# Nanobody substitutions against an actinomycete DUF1801 protein

An aspartate projects from a helix of the target, a DUF1801 domain-containing protein from Actinomycetes, and meets two arginines and a tyrosine of the starting nanobody. Every structure and binding outcome here is an in silico prediction, with nothing measured.

Target sequence: MTADPQTVEGYFAALPEATRTALQEVRSTLHDAIPGAQEKISYGIPTLTLRGRNVVSFAGWAKHLSIYPIPAAPEGSELAQRLEAHRSGRGTLKFPLSEPVPLDLVRAVGVLFADQAAGTDPLS

Starting nanobody: DVQLQASGGGSVQAGGSLRLSCVASQNILTFSYMGWYRQVPGSQRERVALIVDSITILAGSVEGRFTISRDNAKNSIYLQMNNLKPEDSAVYYCRAARGRYYWGQGTQVTVSS

In silico complex, binder last:
Amino acid sequence: MTADPQTVEGYFAALPEATRTALQEVRSTLHDAIPGAQEKISYGIPTLTLRGRNVVSFAGWAKHLSIYPIPAAPEGSELAQRLEAHRSGRGTLKFPLSEPVPLDLVRAVGVLFADQAAGTDPLS
Amino acid sequence: DVQLQASGGGSVQAGGSLRLSCVASQNILTFSYMGWYRQVPGSQRERVALIVDSITILAGSVEGRFTISRDNAKNSIYLQMNNLKPEDSAVYYCRAARGRYYWGQGTQVTVSS
């Protein structure tokens, strides 16, 4: 567990190399999925925001990555099943570093959060 | 410079089918994702279907009736709409994401009872 750094770059700098590399892929993927997102540290971990509201947080650990919270997906869907396979506790998606991180799933997570947080109010 | 051209709307009786097409002016593999939204007068646009790499995401109200697909060679995505209901009547918009959102013009779908 890294100390509670004041900046996202400081948080990443404190991670083990393998964790940092994998989490950077998650970070980039979430930014791609959430146009206009800003970054900050919230509750000690990197968090993307839209219009000042927290949208999704992500963290690196010794042997896994995590994403908070778990987005709602259509009940019974293949996406919901994939998310459930990565559930840890009530509100955490866990991705072991022993396996490739499924960036397609991470992107879908970001997309779901972007629609929920920003609503359906597109820029004109 | 990104342009999305949606087509395939029209009028149909309840229970009928329509297929919407959206052609992009650029290689669709450069977009983070694409999808379909719809809007009725007086409401915000709502998500209908997204395609994110190999993952598709459908609104619960259209699950089992609509299918989103992609043809990379034609720079197109499609929305196959089966068993249409009057509440599916709306203007349907194609959207793509790459650093920002790009919207196509709408195509009207009208389902009469």
């Amino acid at each position: 567990m890294t100390a509670d750094p004041q900046t996202v770059e400081g948080y990443f700098a404190a991670l083990p190399e393998a964790t940092r590399t994998a989490l950077q892929e998650v970070r980039s993927t979430l930014h791609d999925a959430i146009p206009g997102a800003q970054e900050k540290i919230s509750y000690g971990i990197p968090t993307l925001t839209l219009r000042g509201r927290n949208v999704v947080s992500f963290a690196g650990w010794a042997k896994h990555l995590s994403i908070y919270p778990i987005p709602a997906a259509p009940e019974g869907s293949e996406l919901a099943q994939r998310l459930e396979a990565h559930r840890s506790g009530r509100g955490t998606l866990k991705f072991p570093l022993s396996e490739p991180v499924p960036l397609d799933l991470v992107r879908a997570v970001g997309v779901l959060f972007a629609d929920q947080a920003a609503g359906t109010d597109p820029l004109s | 410079d990104v342009q999305l051209q949606a087509s395939g709307g029209g009028s149909v009786q309840a229970g009928g089918s329509l297929r919407l097409s959206c052609v992009a002016s650029q290689n669709i593999l450069t977009f983070s994702y694409m999808g379909w939204y719809r809007q009725v007068p007086g409401s915000q646009r709502e998500r209908v279907a997204l395609i994110v790499d190999s993952i598709t995401i459908l609104a619960g109200s259209v699950e089992g009736r609509f299918t989103i697909s992609r043809d990379n060679a034609k720079n197109s995505i499609y929305l196959q709409m089966n068993n249409l209901k009057p509440e599916d009547s709306a203007v349907y918009y194609c959207r793509a994401a790459r650093g920002r959102y790009y919207w196509g013009q709408g195509t009207q779908v009208t389902v009469s009872s």

Numbering runs sequentially along each chain, without an antibody scheme. The aspartate is target Asp115, which forms salt bridges with binder Arg47 (framework) and Arg95 (CDR3) and a hydrogen bond with framework Tyr37. The binder's CDR2 lies along target Asp104, Arg107, Ala108 and Val111, while CDR1 and CDR3 meet target Asp32, Ala33 and Pro35.

All substitutions are in the binder. Each candidate is built on the baseline, the best design so far, and compared with it.

## 1. Ser32Glu + Tyr33Val

The Ser32Glu + Tyr33Val variant is predicted to bind far less tightly than the baseline. In CDR1, Ser32 hydrogen-bonds to target Arg107 and the backbone of target Asp32. Glutamate makes a salt bridge with Arg107, but loses the backbone bond and brings its negative charge close to Asp32. Valine keeps the tyrosine's contact with target Val111 while losing its hydrogen bond and packing with target Ala33. Charge repulsion is a plausible cause, though the two effects cannot be separated. The starting design stays.

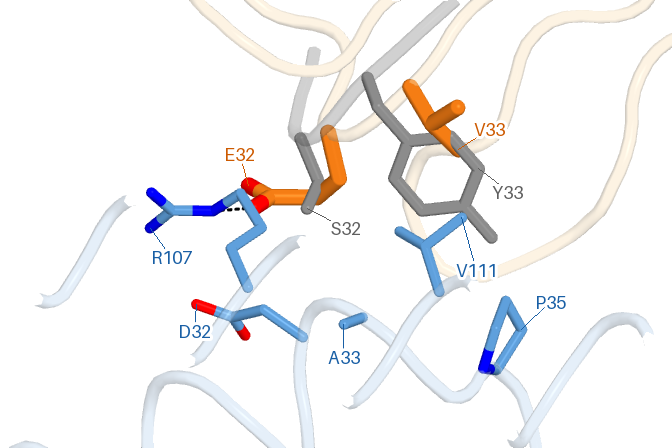
Ser32Glu + Tyr33Val near target Asp32, Ala33, Arg107 and Val111, with old side chains gray, new ones orange and target residues blue. In every panel, a dashed line is a polar contact in that particular model; the text counts only contacts that most of the models share.

## 2. Ser32Asn

The calculations indicate that Ser32Asn is roughly neutral toward complex formation. Asparagine, uncharged like serine, still rests against target Asp32 and bonds to its backbone. The hydrogen bond to target Arg107 disappears, which suggests that it contributes little. The baseline is unchanged.

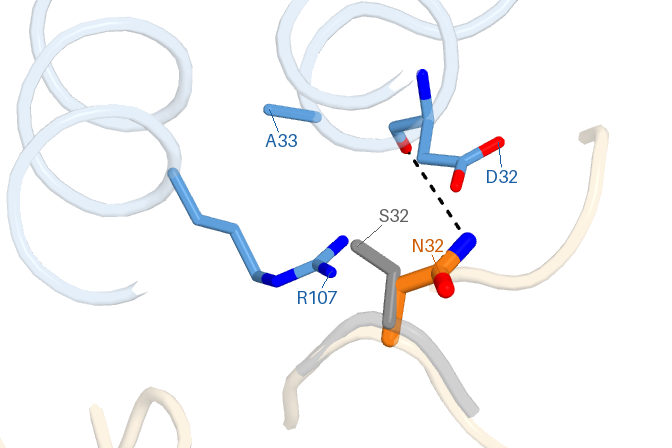
Ser32Asn with target Asp32, Ala33 and Arg107.

## 3. Ser32Glu + Tyr33Val + Leu58Gln

When Ser32Glu + Tyr33Val + Leu58Gln is introduced, the modelled complex is much weaker. Glutamate again pairs with target Arg107 at the price of approaching target Asp32, and valine again touches only target Val111. In CDR2, position 58 merely grazes target Pro74 as either leucine or glutamine. The added substitution does not rescue the CDR1 pair, and all three are dropped.

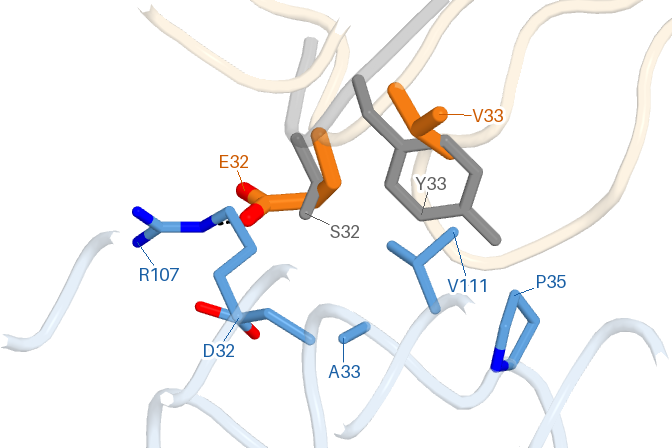
Ser32Glu + Tyr33Val with target Asp32, Ala33, Pro35, Arg107 and Val111.

## 4. Val52Met + Ala97Phe + Arg100Trp

When you put Val52Met + Ala97Phe + Arg100Trp into the binder, predicted affinity falls sharply. In the baseline, CDR2 Val52 sits against target Arg107 and Val111, while CDR3 Ala97 and Arg100 only brush target Pro35. The candidate has no reliable bound arrangement, so its contacts cannot be read. Three bulky side chains may crowd the interface, but none can be singled out. The baseline stands.

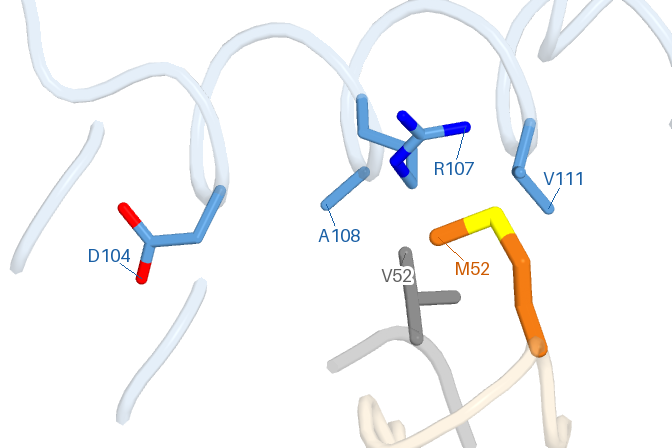
Val52Met with target Asp104, Arg107, Ala108 and Val111.

## 5. Tyr33Ala

Once Tyr33Ala is in the sequence, predicted affinity is higher. Alanine gives up the tyrosine's contacts with target Ala33 but still reaches target Val111. Binder Ser32 loses its bond to target Arg107, and Val52 loses contact with Val111.

The gains come in the framework: Tyr37 now packs against target Thr120, and Arg47 makes a backbone hydrogen bond with Thr120 and touches target Asp121. Removing the ring may let the nanobody settle closer to this target loop. Tyr33Ala is carried forward.

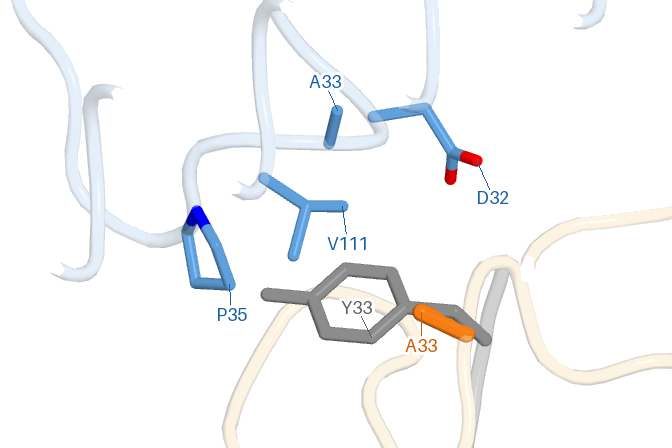
Tyr33Ala with target Asp32, Ala33, Pro35 and Val111.

## 6. Ala33Ser + Asp53Thr + Arg95Tyr

The Ala33Ser + Asp53Thr + Arg95Tyr variant is expected to bind much less tightly than the baseline. Serine retains the contact with target Val111, but two salt bridges go: CDR2 Asp53 with target Arg107, and Arg95 with target Asp115. The neutral replacements make only glancing contacts. Binder Val52 regains Val111, while the framework's recent contacts with target Thr120 and Asp121 vanish. Lost charge pairing could contribute, although no substitution is isolated. None is kept.

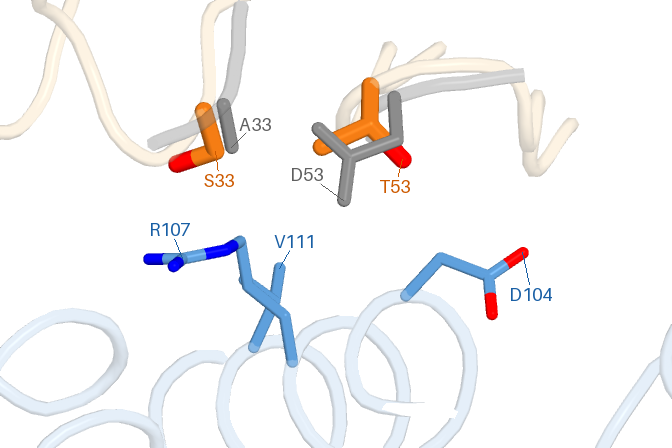
Asp53Thr + Ala33Ser with target Asp104, Arg107 and Val111.

## 7. Asp53Tyr

The calculations indicate that Asp53Tyr strongly disfavors complex formation. Aspartate lies against target Asp104 and pairs with target Arg107, whereas tyrosine finds no lasting partner. Binder Tyr37 and Arg47 also lose their packing with target Thr120 and Pro122, respectively. A large, rigid ring may fit poorly beside this charged patch and disturb the wider interface. Asp53 stays.

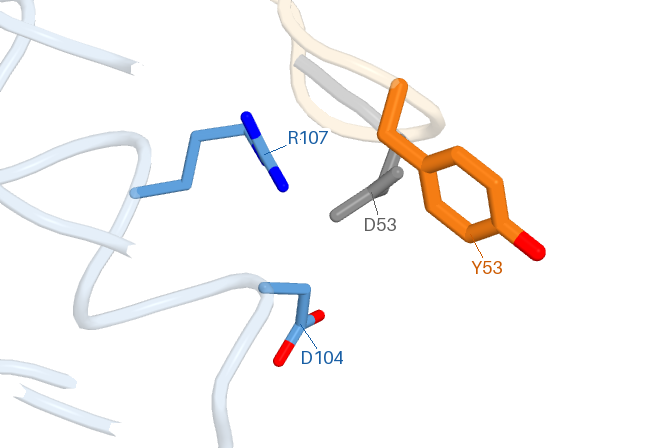
Asp53Tyr with target Asp104 and Arg107.

## 8. Arg95Val + Arg100Asn

When Arg95Val + Arg100Asn is introduced, the predicted complex is far weaker, and no dependable binding geometry emerges. Valine has neither the reach nor the charge to replace the salt bridge from Arg95 to target Asp115. Since Arg100 only skims target Pro35, position 95 is the likelier cause, though it is not tested alone. Both arginines remain.

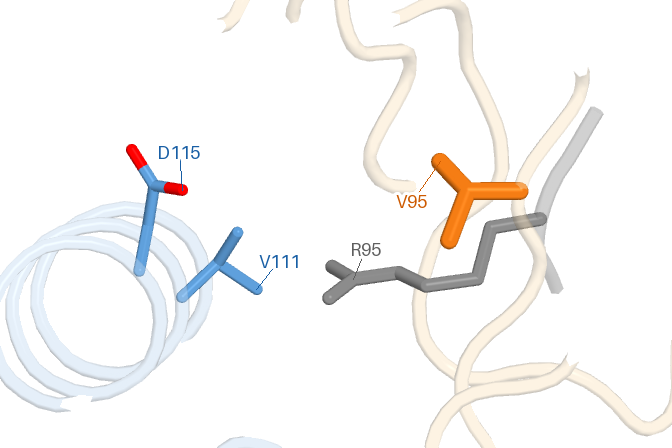
Arg95Val with target Val111 and Asp115.

## 9. Asp53Arg + Arg100Lys

When you put Asp53Arg + Arg100Lys into the binder, predicted affinity roughly holds. The salt bridge with target Arg107 gives way to contact between two like-charged arginines. Binder Val52 regains target Val111, and Lys100 stays as marginal to target Pro35 as its predecessor.

Tolerance of this charge reversal suggests that the bridge is dispensable, so its loss alone probably does not explain Asp53Tyr. A flexible, charged side chain may be easier to accommodate than a ring. The baseline is retained.

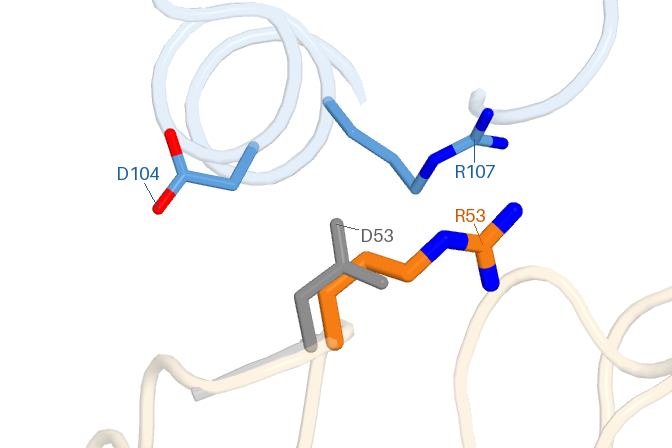
Asp53Arg with target Asp104 and Arg107.

## 10. Tyr101Ser

Once Tyr101Ser is in the sequence, expected affinity is much lower, and the model cannot place the nanobody with confidence. In CDR3, Tyr101 packs against target Pro35, and aromatic rings offer a good surface for proline. Serine is probably too small to supply that contact, though the tyrosine may also support the loop's shape. Tyr101 is kept.

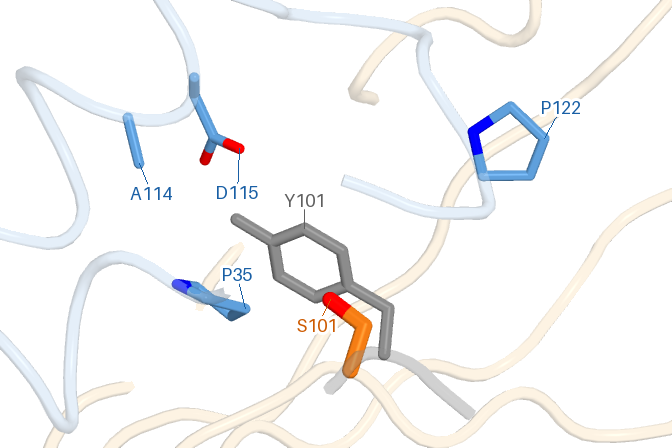
Tyr101Ser with target Pro35, Ala114, Asp115 and Pro122.

## 11. Ser32Ala + Thr56Lys + Arg98Lys

The Ser32Ala + Thr56Lys + Arg98Lys variant may well bind more tightly than the baseline, according to the prediction. Alanine rests against target Asp32, as serine does in the baseline, so the hydroxyl appears unnecessary. Position 56 in CDR2 and position 98 in CDR3 have no persistent target contact before or after. The contacts do not explain the gain, and all three substitutions enter the baseline together.

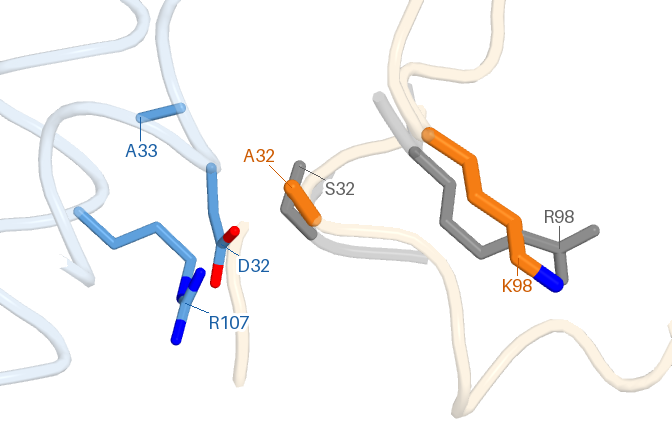
Ser32Ala + Arg98Lys with target Asp32, Ala33 and Arg107.

## 12. Asp53His + Leu58Ala + Tyr101Leu

The calculations indicate that Asp53His + Leu58Ala + Tyr101Leu heavily disfavors complex formation. Histidine touches target Arg107 and trades the salt bridge for a hydrogen bond. Position 58 remains at the fringe of target Pro74, and Leu101 scarcely reaches target Pro35. A ring at 53 and the loss of one at 101 both echo earlier single substitutions, so either could be responsible. The baseline does not move.

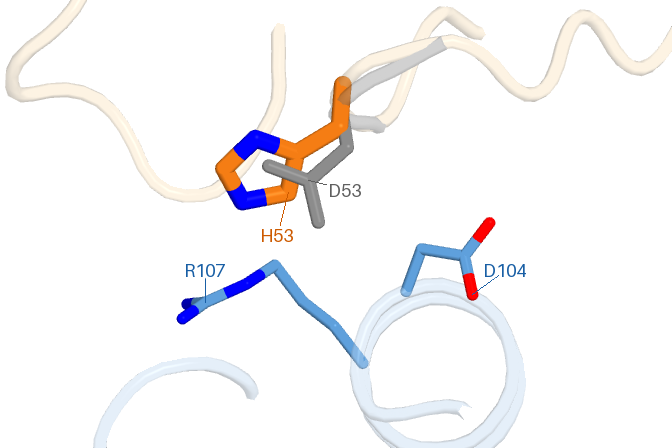
Asp53His with target Asp104 and Arg107.

## 13. Arg95Trp + Tyr101Trp

When Arg95Trp + Tyr101Trp is introduced, the computed complex is much weaker. Trp101 keeps target Pro35 and spreads onto Ala114, Asp115, Ala118 and Leu123. Trp95, however, forfeits the salt bridge with Asp115 and only grazes target Val111. The framework also loses packing and backbone bonding along target Thr120 and Asp121, as in candidate 6. The broader packing seems unable to offset these losses, and neither tryptophan is adopted.

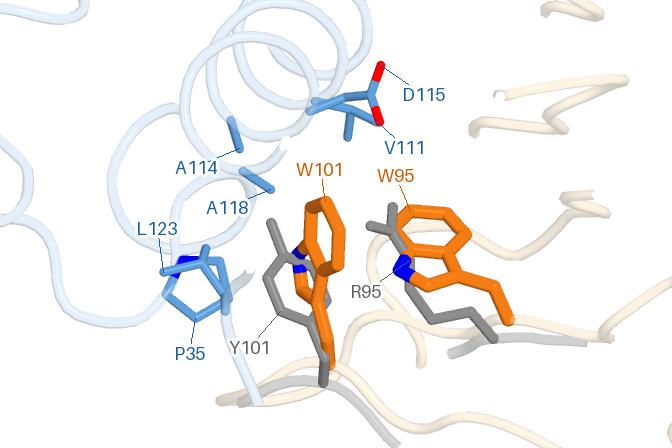
Tyr101Trp + Arg95Trp with target Pro35, Val111, Ala114, Asp115, Ala118 and Leu123.

## 14. Phe31Met + Ala97Val

When you put Phe31Met + Ala97Val into the binder, predicted affinity rises. CDR1 position 31 has no stable target contact as either residue. At 97, valine turns a faint touch on target Pro35 into packing against both Pro35 and target Ala33. A modest gain in nonpolar bulk plausibly suits this patch, although Met31 may contribute indirectly.

Other contacts shift too. Binder Ala32 gains target Arg107 and Val52 gains target Asp104, while binder Ala33 leaves target Val111. Asp53 loses its packing with Asp104, though their like charges lie close, and its salt bridge with Arg107 breaks, again suggesting that the bridge is optional. Both substitutions are carried forward.

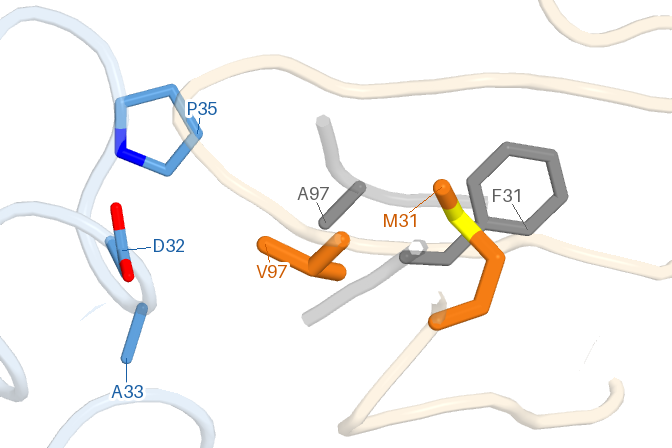
Ala97Val + Phe31Met with target Asp32, Ala33 and Pro35.

## 15. Ala32Gly

Once Ala32Gly is in the sequence, predicted affinity is essentially unchanged. Without the methyl group, position 32 all but loses target Arg107, while binder Lys98 gains contact with target Asp32. These small changes may cancel. Alanine stays.

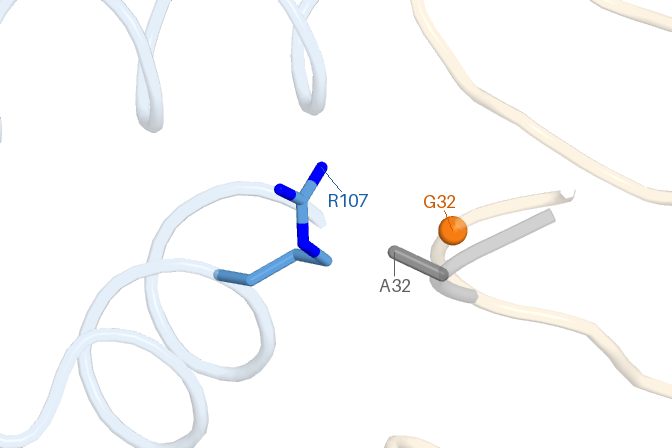
Ala32Gly with target Arg107.

## 16. Gly99Arg

Taken alone, Gly99Arg is predicted to bind about as tightly as the baseline. In CDR3, the backbone of Gly99 hydrogen-bonds to that of target Asp32. Arginine preserves this bond and adds a salt bridge to the same residue, while binder Ala32 loses contact with target Arg107. The new pair may earn little because both charges must shed water and a long side chain must be ordered. Glycine is retained.

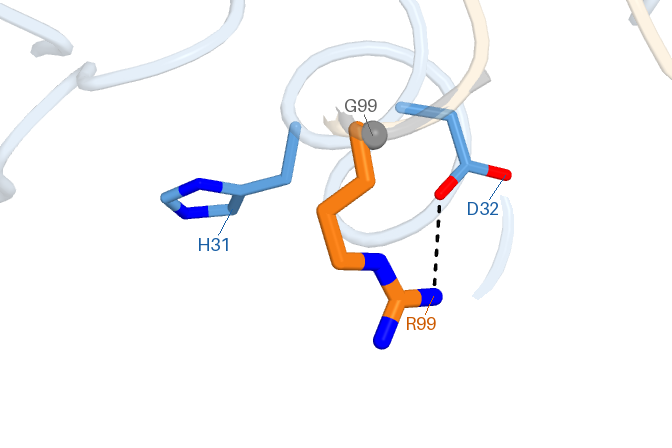
Gly99Arg with target His31 and Asp32.

## The resulting design

Candidate 14 is the overall best, carrying Phe31Met + Ser32Ala + Tyr33Ala + Thr56Lys + Ala97Val + Arg98Lys. It is predicted to bind far better than the starting nanobody, with a confidently modelled interface.

Final nanobody: DVQLQASGGGSVQAGGSLRLSCVASQNILTMAAMGWYRQVPGSQRERVALIVDSIKILAGSVEGRFTISRDNAKNSIYLQMNNLKPEDSAVYYCRAVKGRYYWGQGTQVTVSS

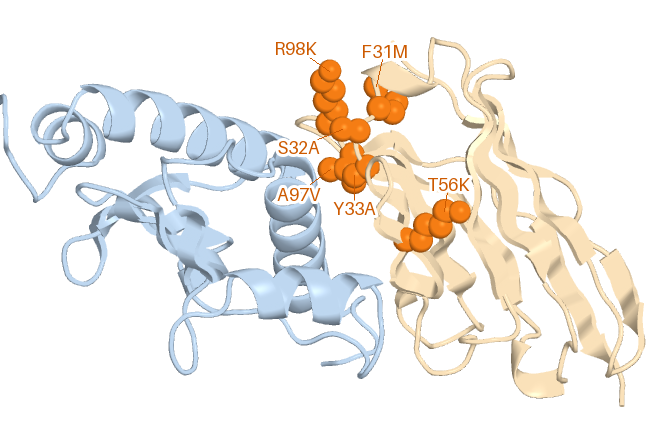
The whole final complex, with the target pale blue, the binder pale orange and side chains that differ from the start as orange spheres.

## What this target wants

The predictions favor positive charge around target Asp115, supplied by binder Arg47 and Arg95, with a hydrogen bond from Tyr37. Every candidate replacing Arg95 fares much worse, though always with other substitutions present. Tyr37 and Arg47 also engage the target loop from Thr120 to Pro122, where Arg47 pairs with Asp121.

At target Pro35, the predictions favor an aromatic tyrosine at binder position 101 and a compact nonpolar valine at 97, with the backbone of 99 bonded to target Asp32. In CDR1, alanine suits position 33, and small neutral residues suit 32. In CDR2, the aliphatic Leu50, Val52, Ile55 and Ile57 cover the target helix from Asp104 to Leu112, although only Val52 is varied, and never alone.

The clearest substitutions to avoid are tyrosine at binder position 53 and serine at 101. Glutamate at 32 and several bulky additions at once are also suspect, on evidence from combinations only. Salt bridges to target Arg107 or Asp32 bring no dependable gain in predicted affinity.